A site that mixes small, apolar and charged residues poses two chemical problems at once. Glycine and alanine leave little for a side chain to grip, while charges are costly to bury without a partner. The UPF0311 protein A4S14_14100, from Pseudomonadota, presents such a surface to the nanobody examined here.

Target sequence: MSTPLLASAHLMTLAAQFDEPQVIEGGPQGTRRILYMMGGTVAGAKLNGAILPRGADWVTTRADGAFQLDIRLTVRTDDDALIYVNSSGLFDVRPELRERIRKGEIVSSSEYYFRTTLSFETGAARYSWLNKTLAVGVGTRTPNGMSTEVFALT

Starting nanobody: QVQLQESGGGLVQAGGSLRLSCTVSGRTFEYYATGWFRQAAGKGREFVAAMQEAFDKTYHTDSVKGRFTISKDSAKNTMYLQMNSLKPEDTAVYYCAHFLAVGKKNIKPIYANWGQGTQVTVSS

The predicted pose of the binder on its target:
């Protein structure tokens, strides 16, 4: 065997509520949707805490209809550390489901593609291992936000 | 903006019971907790109990476990703190809050909205 295997381990579940979208239509990057976070939770074996409000997803609607995600948020851990999370990704769903999802309907995650990459930044020594961790996320749309299962690449 | 209104405080003998109510109006947030903090004279506010509905979880500080029960009547948008087996050290102003919770044992409220408080006095 010559091809290395990609290995991963579950790191945490992120769940956040979004505010009503701020929508900029007709700009040079097409339609942009800004989804401010109203708070959320983080749960995992090594990392637990809250997602602070005022992070956001700065979504661009691509010409092919996919949503390009650009997420920046801050976690405050249960032991009072701050962790900056930077995440980009794609949300893609066939056109007939887009309006149903916008109305808050729960659609099976098998009906769409919601995948992210994540990187981390913190000055807290007990979490400094995150500074050298890349991760991927499997996202699920919830009625008022998102939930992402985050896997560290090992 | 969320608004919080406490009621049900008063004077009670040690060993007695009281039920506090917190009526919640305005916009609440899915991943926030709603719960109770208390402040004895000359001390800071300390966590008592909270409910986090997104995960169907309740939290109690160690000194009130088994004595205090938090519950909710969703039809009335009202949260209750049933306080049994009251002790003089439970004397405090009790505040209802809607907040992001951090911590497990020593819950810290961040981004909190507070009620005006209700006095509970437990006489010996």
């Amino acid at each position: 065997m010559s091809t290395p295997l990609l290995a991963s381990a579950h790191l945490m579940t992120l769940a956040a509520q979004f505010d009503e979208p701020q929508v900029i239509e007709g700009g040079p990057q097409g339609t942009r949707r800004i989804l401010y976070m109203m708070g959320g939770t983080v749960a995992g074996a090594k990392l637990n805490g809250a997602i602070l409000p005022r992070g956001a997803d700065w979504v661009t609607t691509r010409a092919d209809g996919a949503f390009q995600l650009d997420i920046r948020l801050t976690v405050r851990t249960d032991d009072d550390a701050l962790i900056y999370v930077n995440s980009s990704g794609l949300f893609d769903v066939r056109p007939e489901l887009r309006e149903r999802i916008r109305k808050g309907e729960i659609v099976s995650s098998s009906e769409y593609y919601f995948r992210t990459t994540l990187s981390f930044e913190t000055g807290a020594a007990r979490y400094s291992w995150l500074n050298k961790t890349l991760a991927v996320g499997v996202g699920t749309r919830t009625p008022n936000g998102m939930s992402t299962e985050v896997f560290a690449l090992t | 903006q969320v608004q919080l209104q406490e009621s049900g405080g008063g004077l009670v003998q040690a060993g007695g019971s009281l039920r506090l109510s917190c009526t919640v109006s305005g916009r609440t947030f899915e991943y926030y907790a709603t719960g109770w903090f208390r402040q004895a004279a000359g001390k800071g506010r300390e966590f008592v109990a909270a409910m986090q509905e997104a995960f169907d979880k309740t939290y109690h500080t160690d000194s009130v476990k088994g004595r205090f029960t938090i519950s909710k009547d969703s039809a009335k948008n009202t949260m209750y703190l049933q306080m049994n087996s009251l002790k003089p050290e439970d004397t405090a102003v009790y505040y209802c809050a809607h907040f992001l919770a951090v911590g497990k044992k020593n819950i810290k409220p961040i981004y909190a909205n507070w009620g005006q408080g209700t006095q509970v006095t437990v006489s010996s």

Every structure and every change in binding described below is a computational prediction, not an experimental observation. Residues are numbered sequentially along each chain, without an antibody scheme. All mutations are in the binder, and each mutant is built on and compared with the reference, the best design up to that point.

## Mutant F29I

F29, in CDR1, rests against target M38. Predicted binding is greatly impaired by F29I. The mutant cannot be placed reliably on the target, perhaps because a shorter, β-branched side chain cannot reproduce the fit of a flat ring against methionine.

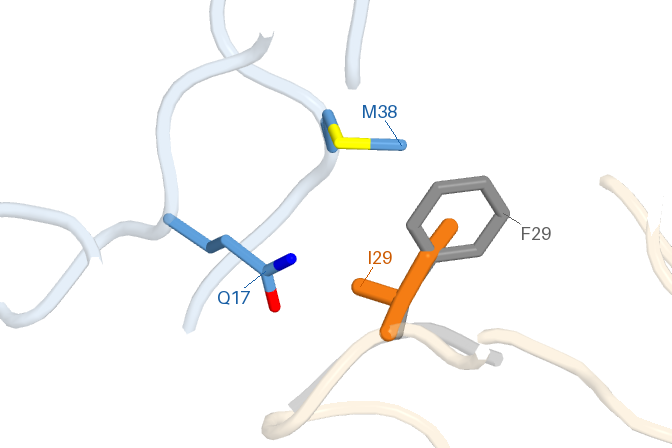
F29I beside target Q17 and M38, with the old side chain gray, the new one orange and target residues blue. The close-ups each come from a single predicted structure, whose polar contacts are dashed; the text goes by what most predictions agree on, which may be fewer bonds.

## Mutant I110L

I110, in CDR3, only grazes target L52 and R76. Modelled in complex, the I110L variant appears to be a stronger binder and becomes the reference. L110 lies against R76. Moving the branch one carbon outward probably brings more apolar surface to the arginine side chain.

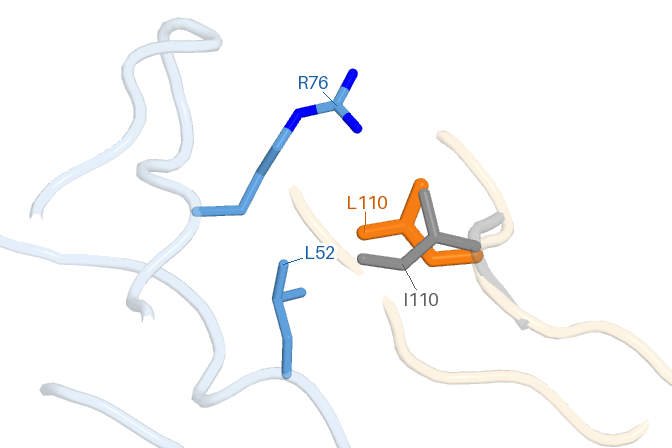
I110L with target L52 and R76.

## Mutant Y31L

Y31, in CDR1, spans target A15, A16, Q17, G40 and T41. The model suggests that Y31L leaves affinity far lower than before. L31 gains a backbone hydrogen bond to Q17 but loses T41. Elsewhere, binder F29 reaches Q17 and binder Y32 bonds to the M38 backbone, while binder K108 loses its salt bridge with target D80. The gains apparently cannot replace a ring covering these small residues.

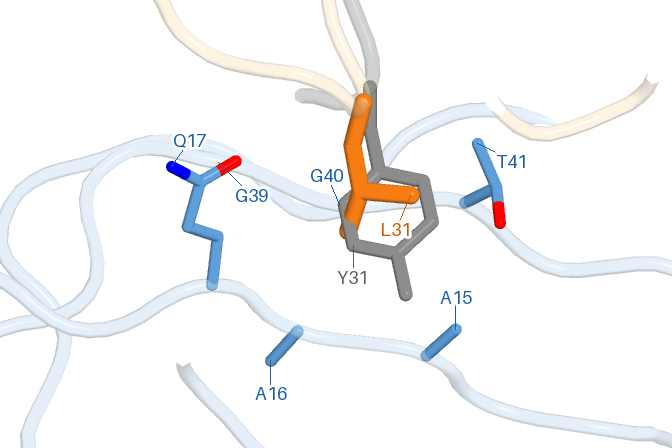
Y31L with target A15–Q17 and G39–T41.

## Mutant V102Y/Y111V

In CDR3, V102 touches target A50 and Y111 touches target P53. With V102Y and Y111V in place, the binder is predicted to fall far below the reference. Y102 meets target R76, D78 and D80, hydrogen bonding to the last, and V111 keeps P53. Among other shifts, binder L100 leaves target L52 and the K108–D80 salt bridge disappears. The tyrosine may displace the lysine, though neither mutation is isolated.

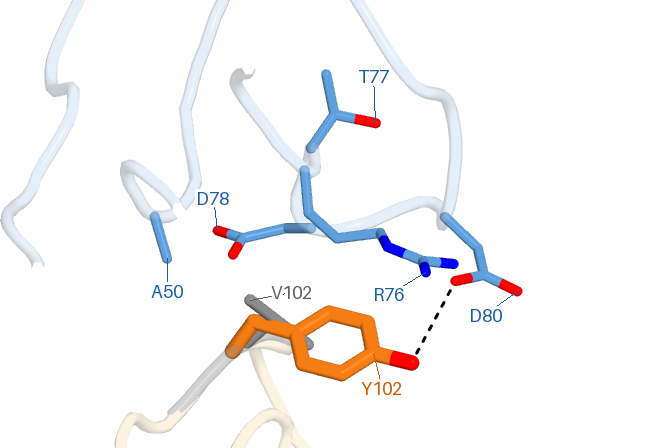
V102Y with target A50, R76, T77, D78 and D80.

## Mutant L100R/L110Y

L100, in CDR3, lies against target A50 and L52, and L110 against target R76. Together, L100R and L110Y are computed to impair binding severely. No dependable complex emerges. A charge on an apolar patch or an oversized ring beside R76 could each be responsible.

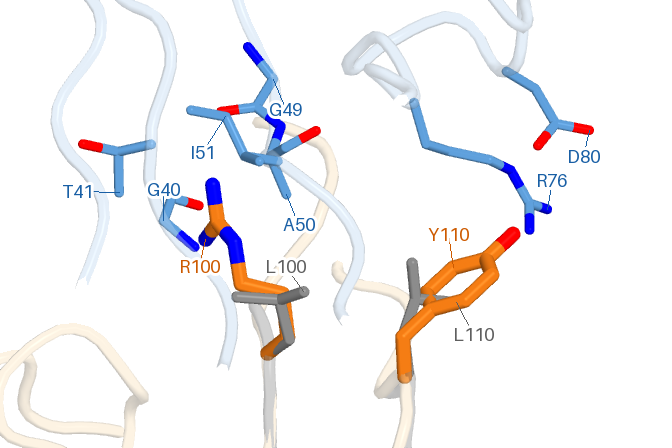
L100R and L110Y laid onto the reference pose, near target A50, I51, R76 and D80.

## Mutant Y31F/F55G

Y31 covers target A15–Q17, G40 and T41, and F55, in CDR2, also touches T41. The modelled Y31F/F55G variant seems to bind more strongly and becomes the reference, retaining I110L. F31 keeps the tyrosine's contacts and adds target G39, G55 makes no lasting contact, and binder V102 reaches target D78. Losing the hydroxyl may seat the ring better, or removing F55 may relieve crowding; the credit cannot be divided.

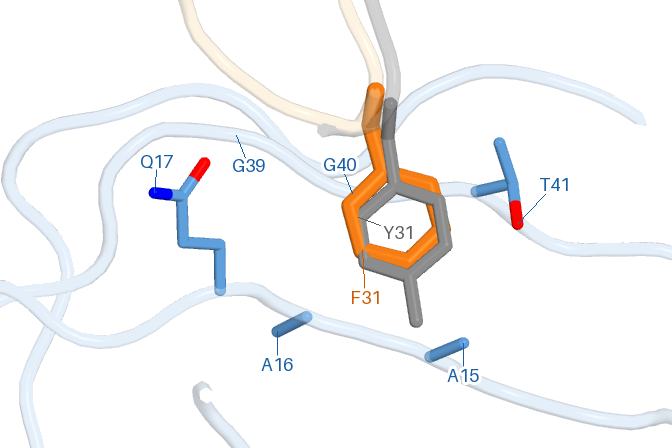
Y31F with target A15–Q17 and G39–T41.

## Mutant F31L/Y32F

F31 covers target A15–Q17 and G39–T41, while its neighbour Y32 only brushes target M38, G39 and P53. The model suggests that F31L with Y32F leaves affinity much lower. The binding pose becomes uncertain. The earlier result with leucine makes position 31 the likely cause, leaving the effect of Y32F unknown.

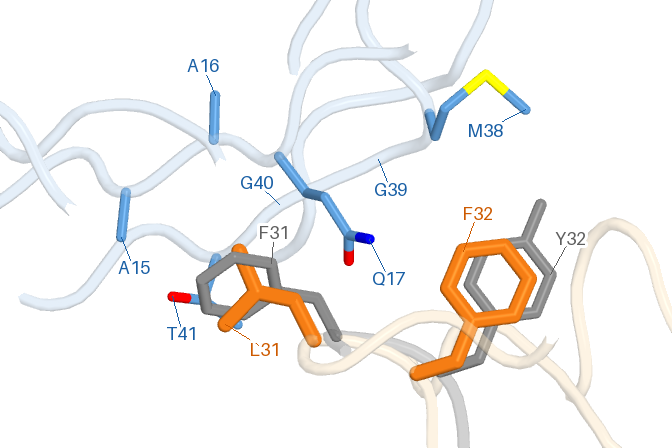
F31L and Y32F with target A15–Q17 and M38–T41.

## Mutant G103Y

The backbone of G103, in CDR3, hydrogen bonds to target D78. With G103Y, the binder is expected to perform far worse than the reference. The bond survives, so the contacts do not explain the loss. The loop may need a conformation that glycine adopts most easily.

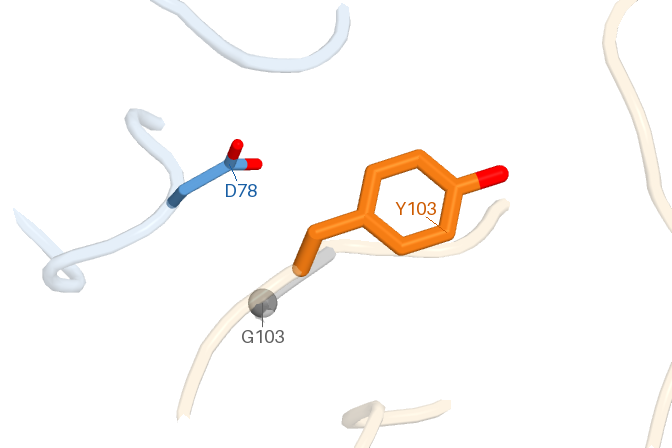
G103Y with target D78.

## Mutant V102I/Y111P

V102 now lies against target R76 and D78, and Y111 against target P53. For V102I with Y111P, the prediction is a large impairment. The model finds no convincing arrangement. Proline removes a ring and constrains the backbone, making it a plausible cause, but isoleucine's extra bulk may contribute.

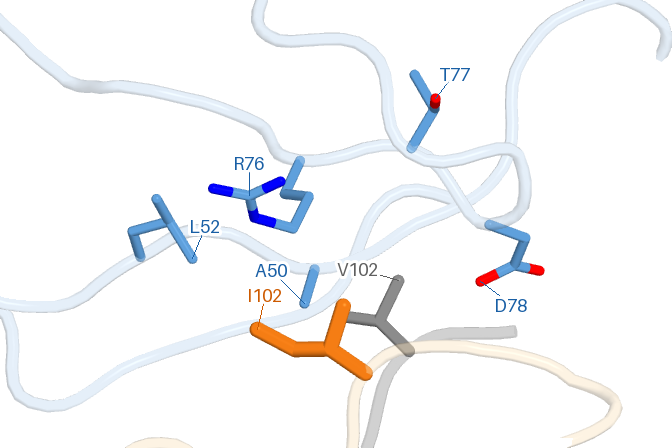
V102I with target A50, L52 and R76–D78.

## Mutant R27Q

R27, in CDR1, forms a salt bridge with target D19. In the modelled complex, R27Q appears to be a weaker binder. Q27 holds no persistent contact, presumably because a shorter, neutral amide cannot replace the charge pairing. The penalty is clear, though milder than the preceding losses.

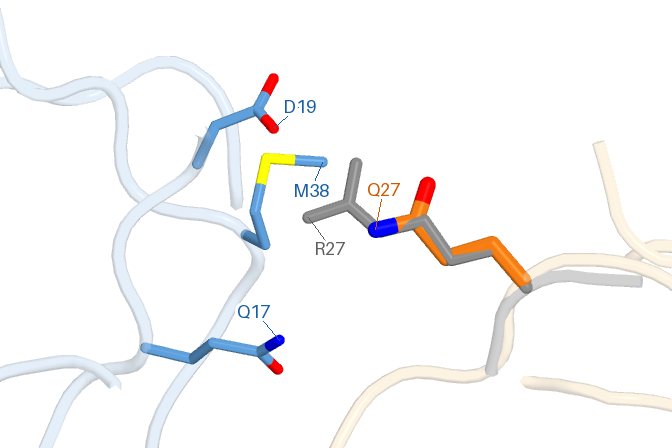
R27Q with target Q17, D19 and M38.

## Mutant L100Y/Y111H

L100 and Y111 together cover target A50, L52 and P53. The model suggests that L100Y with Y111H lowers affinity sharply. No reliable pose results. Tyrosine may be too large at 100, or histidine too polar at 111, for this apolar patch.

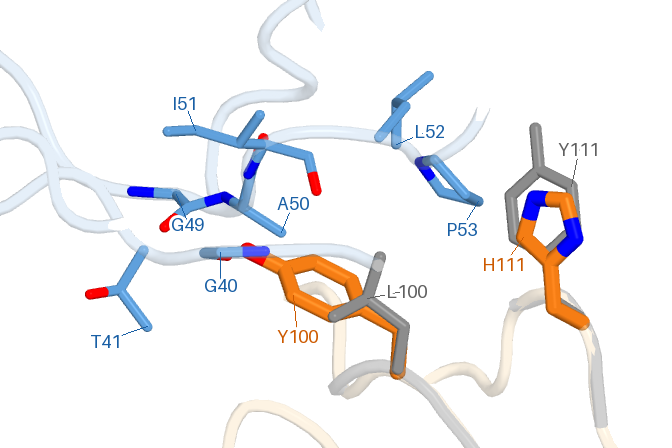
L100Y and Y111H laid onto the reference pose, near target G49–P53.

## Mutant R27S/F31L

R27 pairs with target D19, and F31 lies across target A15–Q17 and G39–T41. Carrying R27S and F31L, the binder is predicted to trail the reference by a wide margin. Its placement is unresolved, consistent with the separate penalties for losing the charge and the ring.

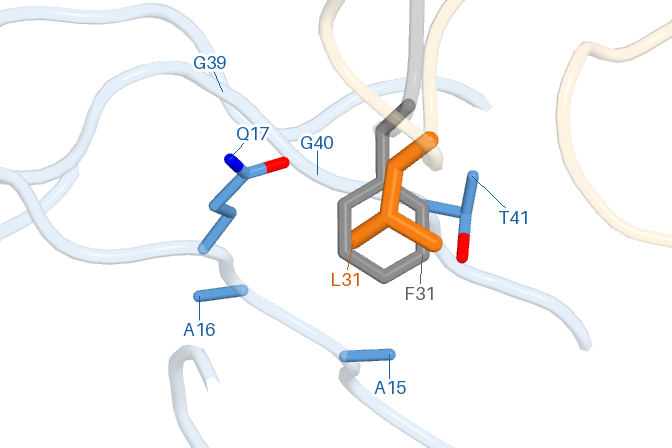
F31L with target A15–Q17 and G39–T41.

## Mutant Y32E/Y111V

Y32 sits at the fringe of target M38, G39 and P53, and Y111 rests on P53. Y32E with Y111V gives a severe predicted impairment. The complex is no longer well defined. An unpaired carboxylate or the loss of either ring could explain this.

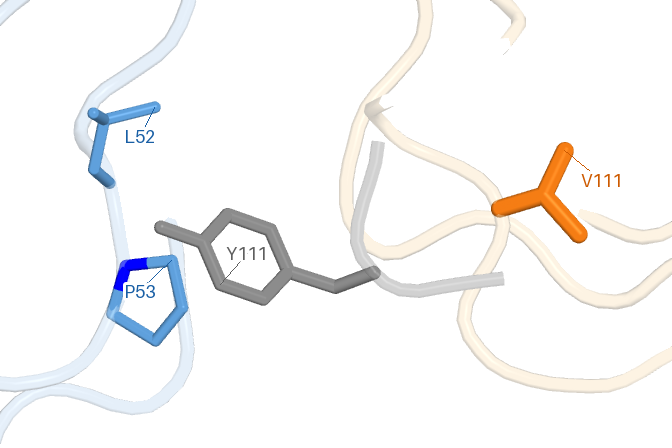
Y111V laid onto the reference pose, beside target L52 and P53.

## Mutant Y111F

Y111 meets target P53. Modelled with the target, Y111F seems little different as a binder and is not carried forward. F111 touches both L52 and P53, while binder V102 trades target D78 for A50. The hydroxyl thus appears dispensable when the six-membered ring remains.

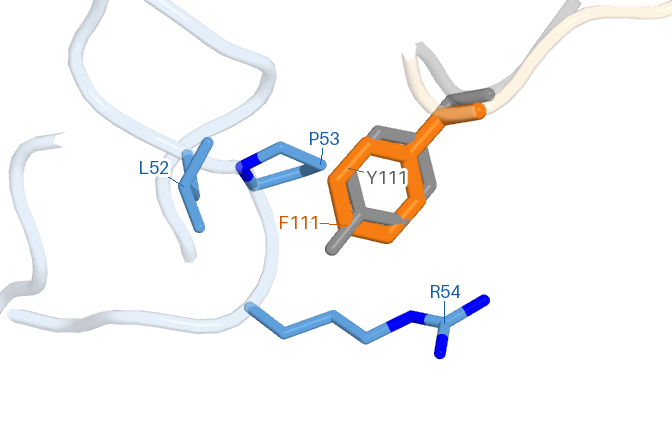
Y111F with target L52, P53 and R54.

## Mutant L110Q

L110 rests against target R76. The model suggests that L110Q leaves affinity far below that of the reference. The mutant finds no settled position. Although glutamine could hydrogen bond to arginine, this contact seems to depend on apolar surface and shape.

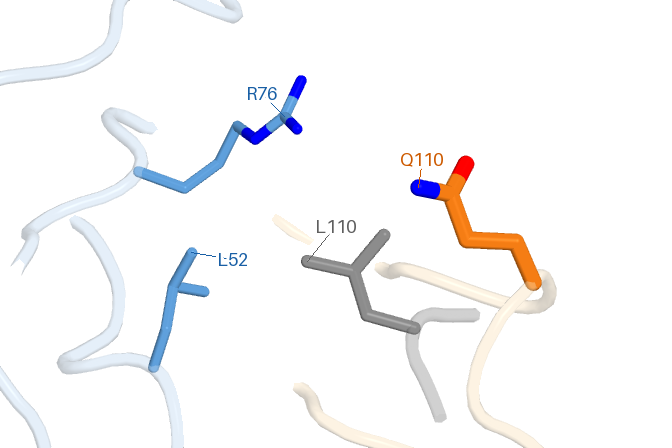
L110Q laid onto the reference pose, beside target L52 and R76.

## Mutant F31L/Y32P

F31 covers target A15–Q17 and G39–T41, with Y32 marginally touching target M38, G39 and P53. With F31L and Y32P, the binder is computed to fare much worse than the reference. No trustworthy pose is obtained. Leucine at 31 may suffice to explain this, and proline could also distort CDR1.

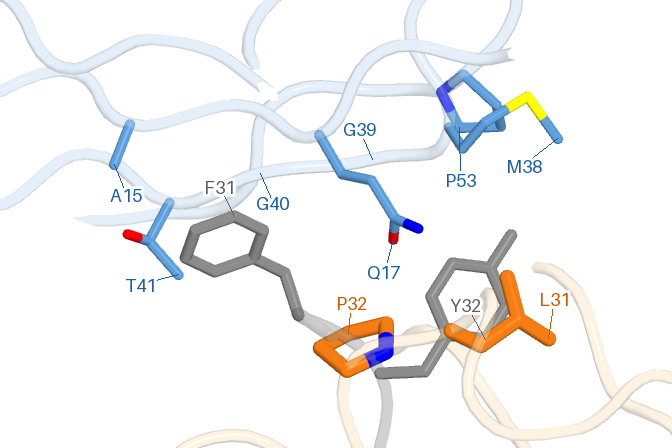
F31L and Y32P laid onto the reference pose, near target A15, Q17, M38–T41 and P53.

## Mutant G103T

G103 binds target D78 through its backbone. G103T brings a large predicted loss of binding. T103 still hydrogen bonds to D78, so the contacts again offer no clear explanation. That both tyrosine and threonine are penalized suggests a need for glycine's compactness or backbone freedom.

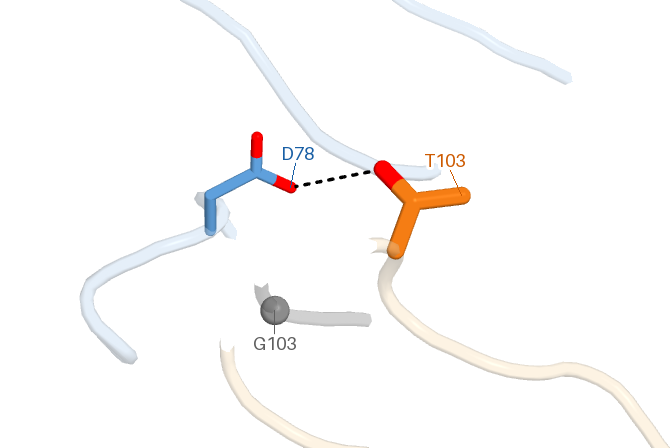
G103T with target D78.

## Mutant F31D

The F31 ring lies over target A15–Q17 and G39–T41. As modelled, F31D appears to be a far weaker binder. It cannot be positioned with confidence. Aspartate removes the broad apolar face and would probably bury a charge with no positive partner.

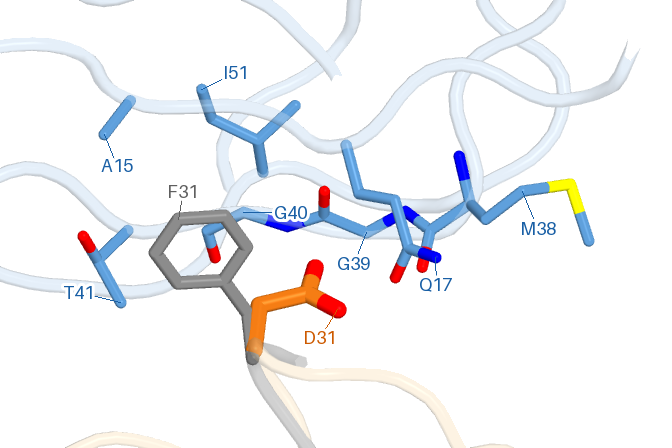
F31D laid onto the reference pose, near target A15, Q17, M38–T41 and I51.

## The resulting design

The best design carries Y31F, F55G and I110L. Its interface is modelled with confidence, and it is predicted to bind far better than the starting nanobody.

Final sequence: QVQLQESGGGLVQAGGSLRLSCTVSGRTFEFYATGWFRQAAGKGREFVAAMQEAGDKTYHTDSVKGRFTISKDSAKNTMYLQMNSLKPEDTAVYYCAHFLAVGKKNIKPLYANWGQGTQVTVSS

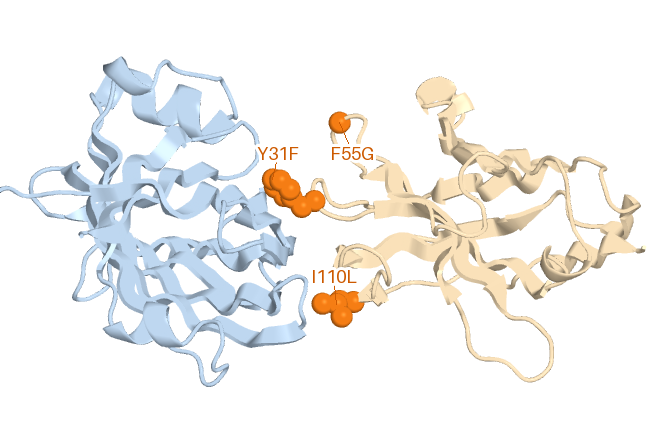
The final complex, with the target pale blue, the binder pale orange and side chains that differ from the start shown as orange spheres.

In CDR1, the predictions favor an aromatic ring at 31 over target A15–Q17 and G39–T41, phenylalanine at 29 against Q17 and M38, and arginine at 27 paired with D19. The backbone of binder E30 hydrogen bonds to target Q17. In CDR2, a side chain at 55 appears unnecessary, at least alongside F31.

In CDR3, they favor leucine at 110 against target R76, glycine at 103 bonded to D78, and tyrosine or phenylalanine at 111 over P53. Binder L100 on target A50 and L52, and V102 on R76 and D78, are best retained, although they were changed only in pairs. The salt bridge between binder K108 and target D80 also seems worth preserving, but was never tested directly.

The predictions argue against aliphatic or charged replacements for the ring at 31, isoleucine at 29, a neutral residue at 27, added bulk at 103 and a polar amide at 110. On this surface, a new hydrogen bond does not appear to compensate for a poorer fit.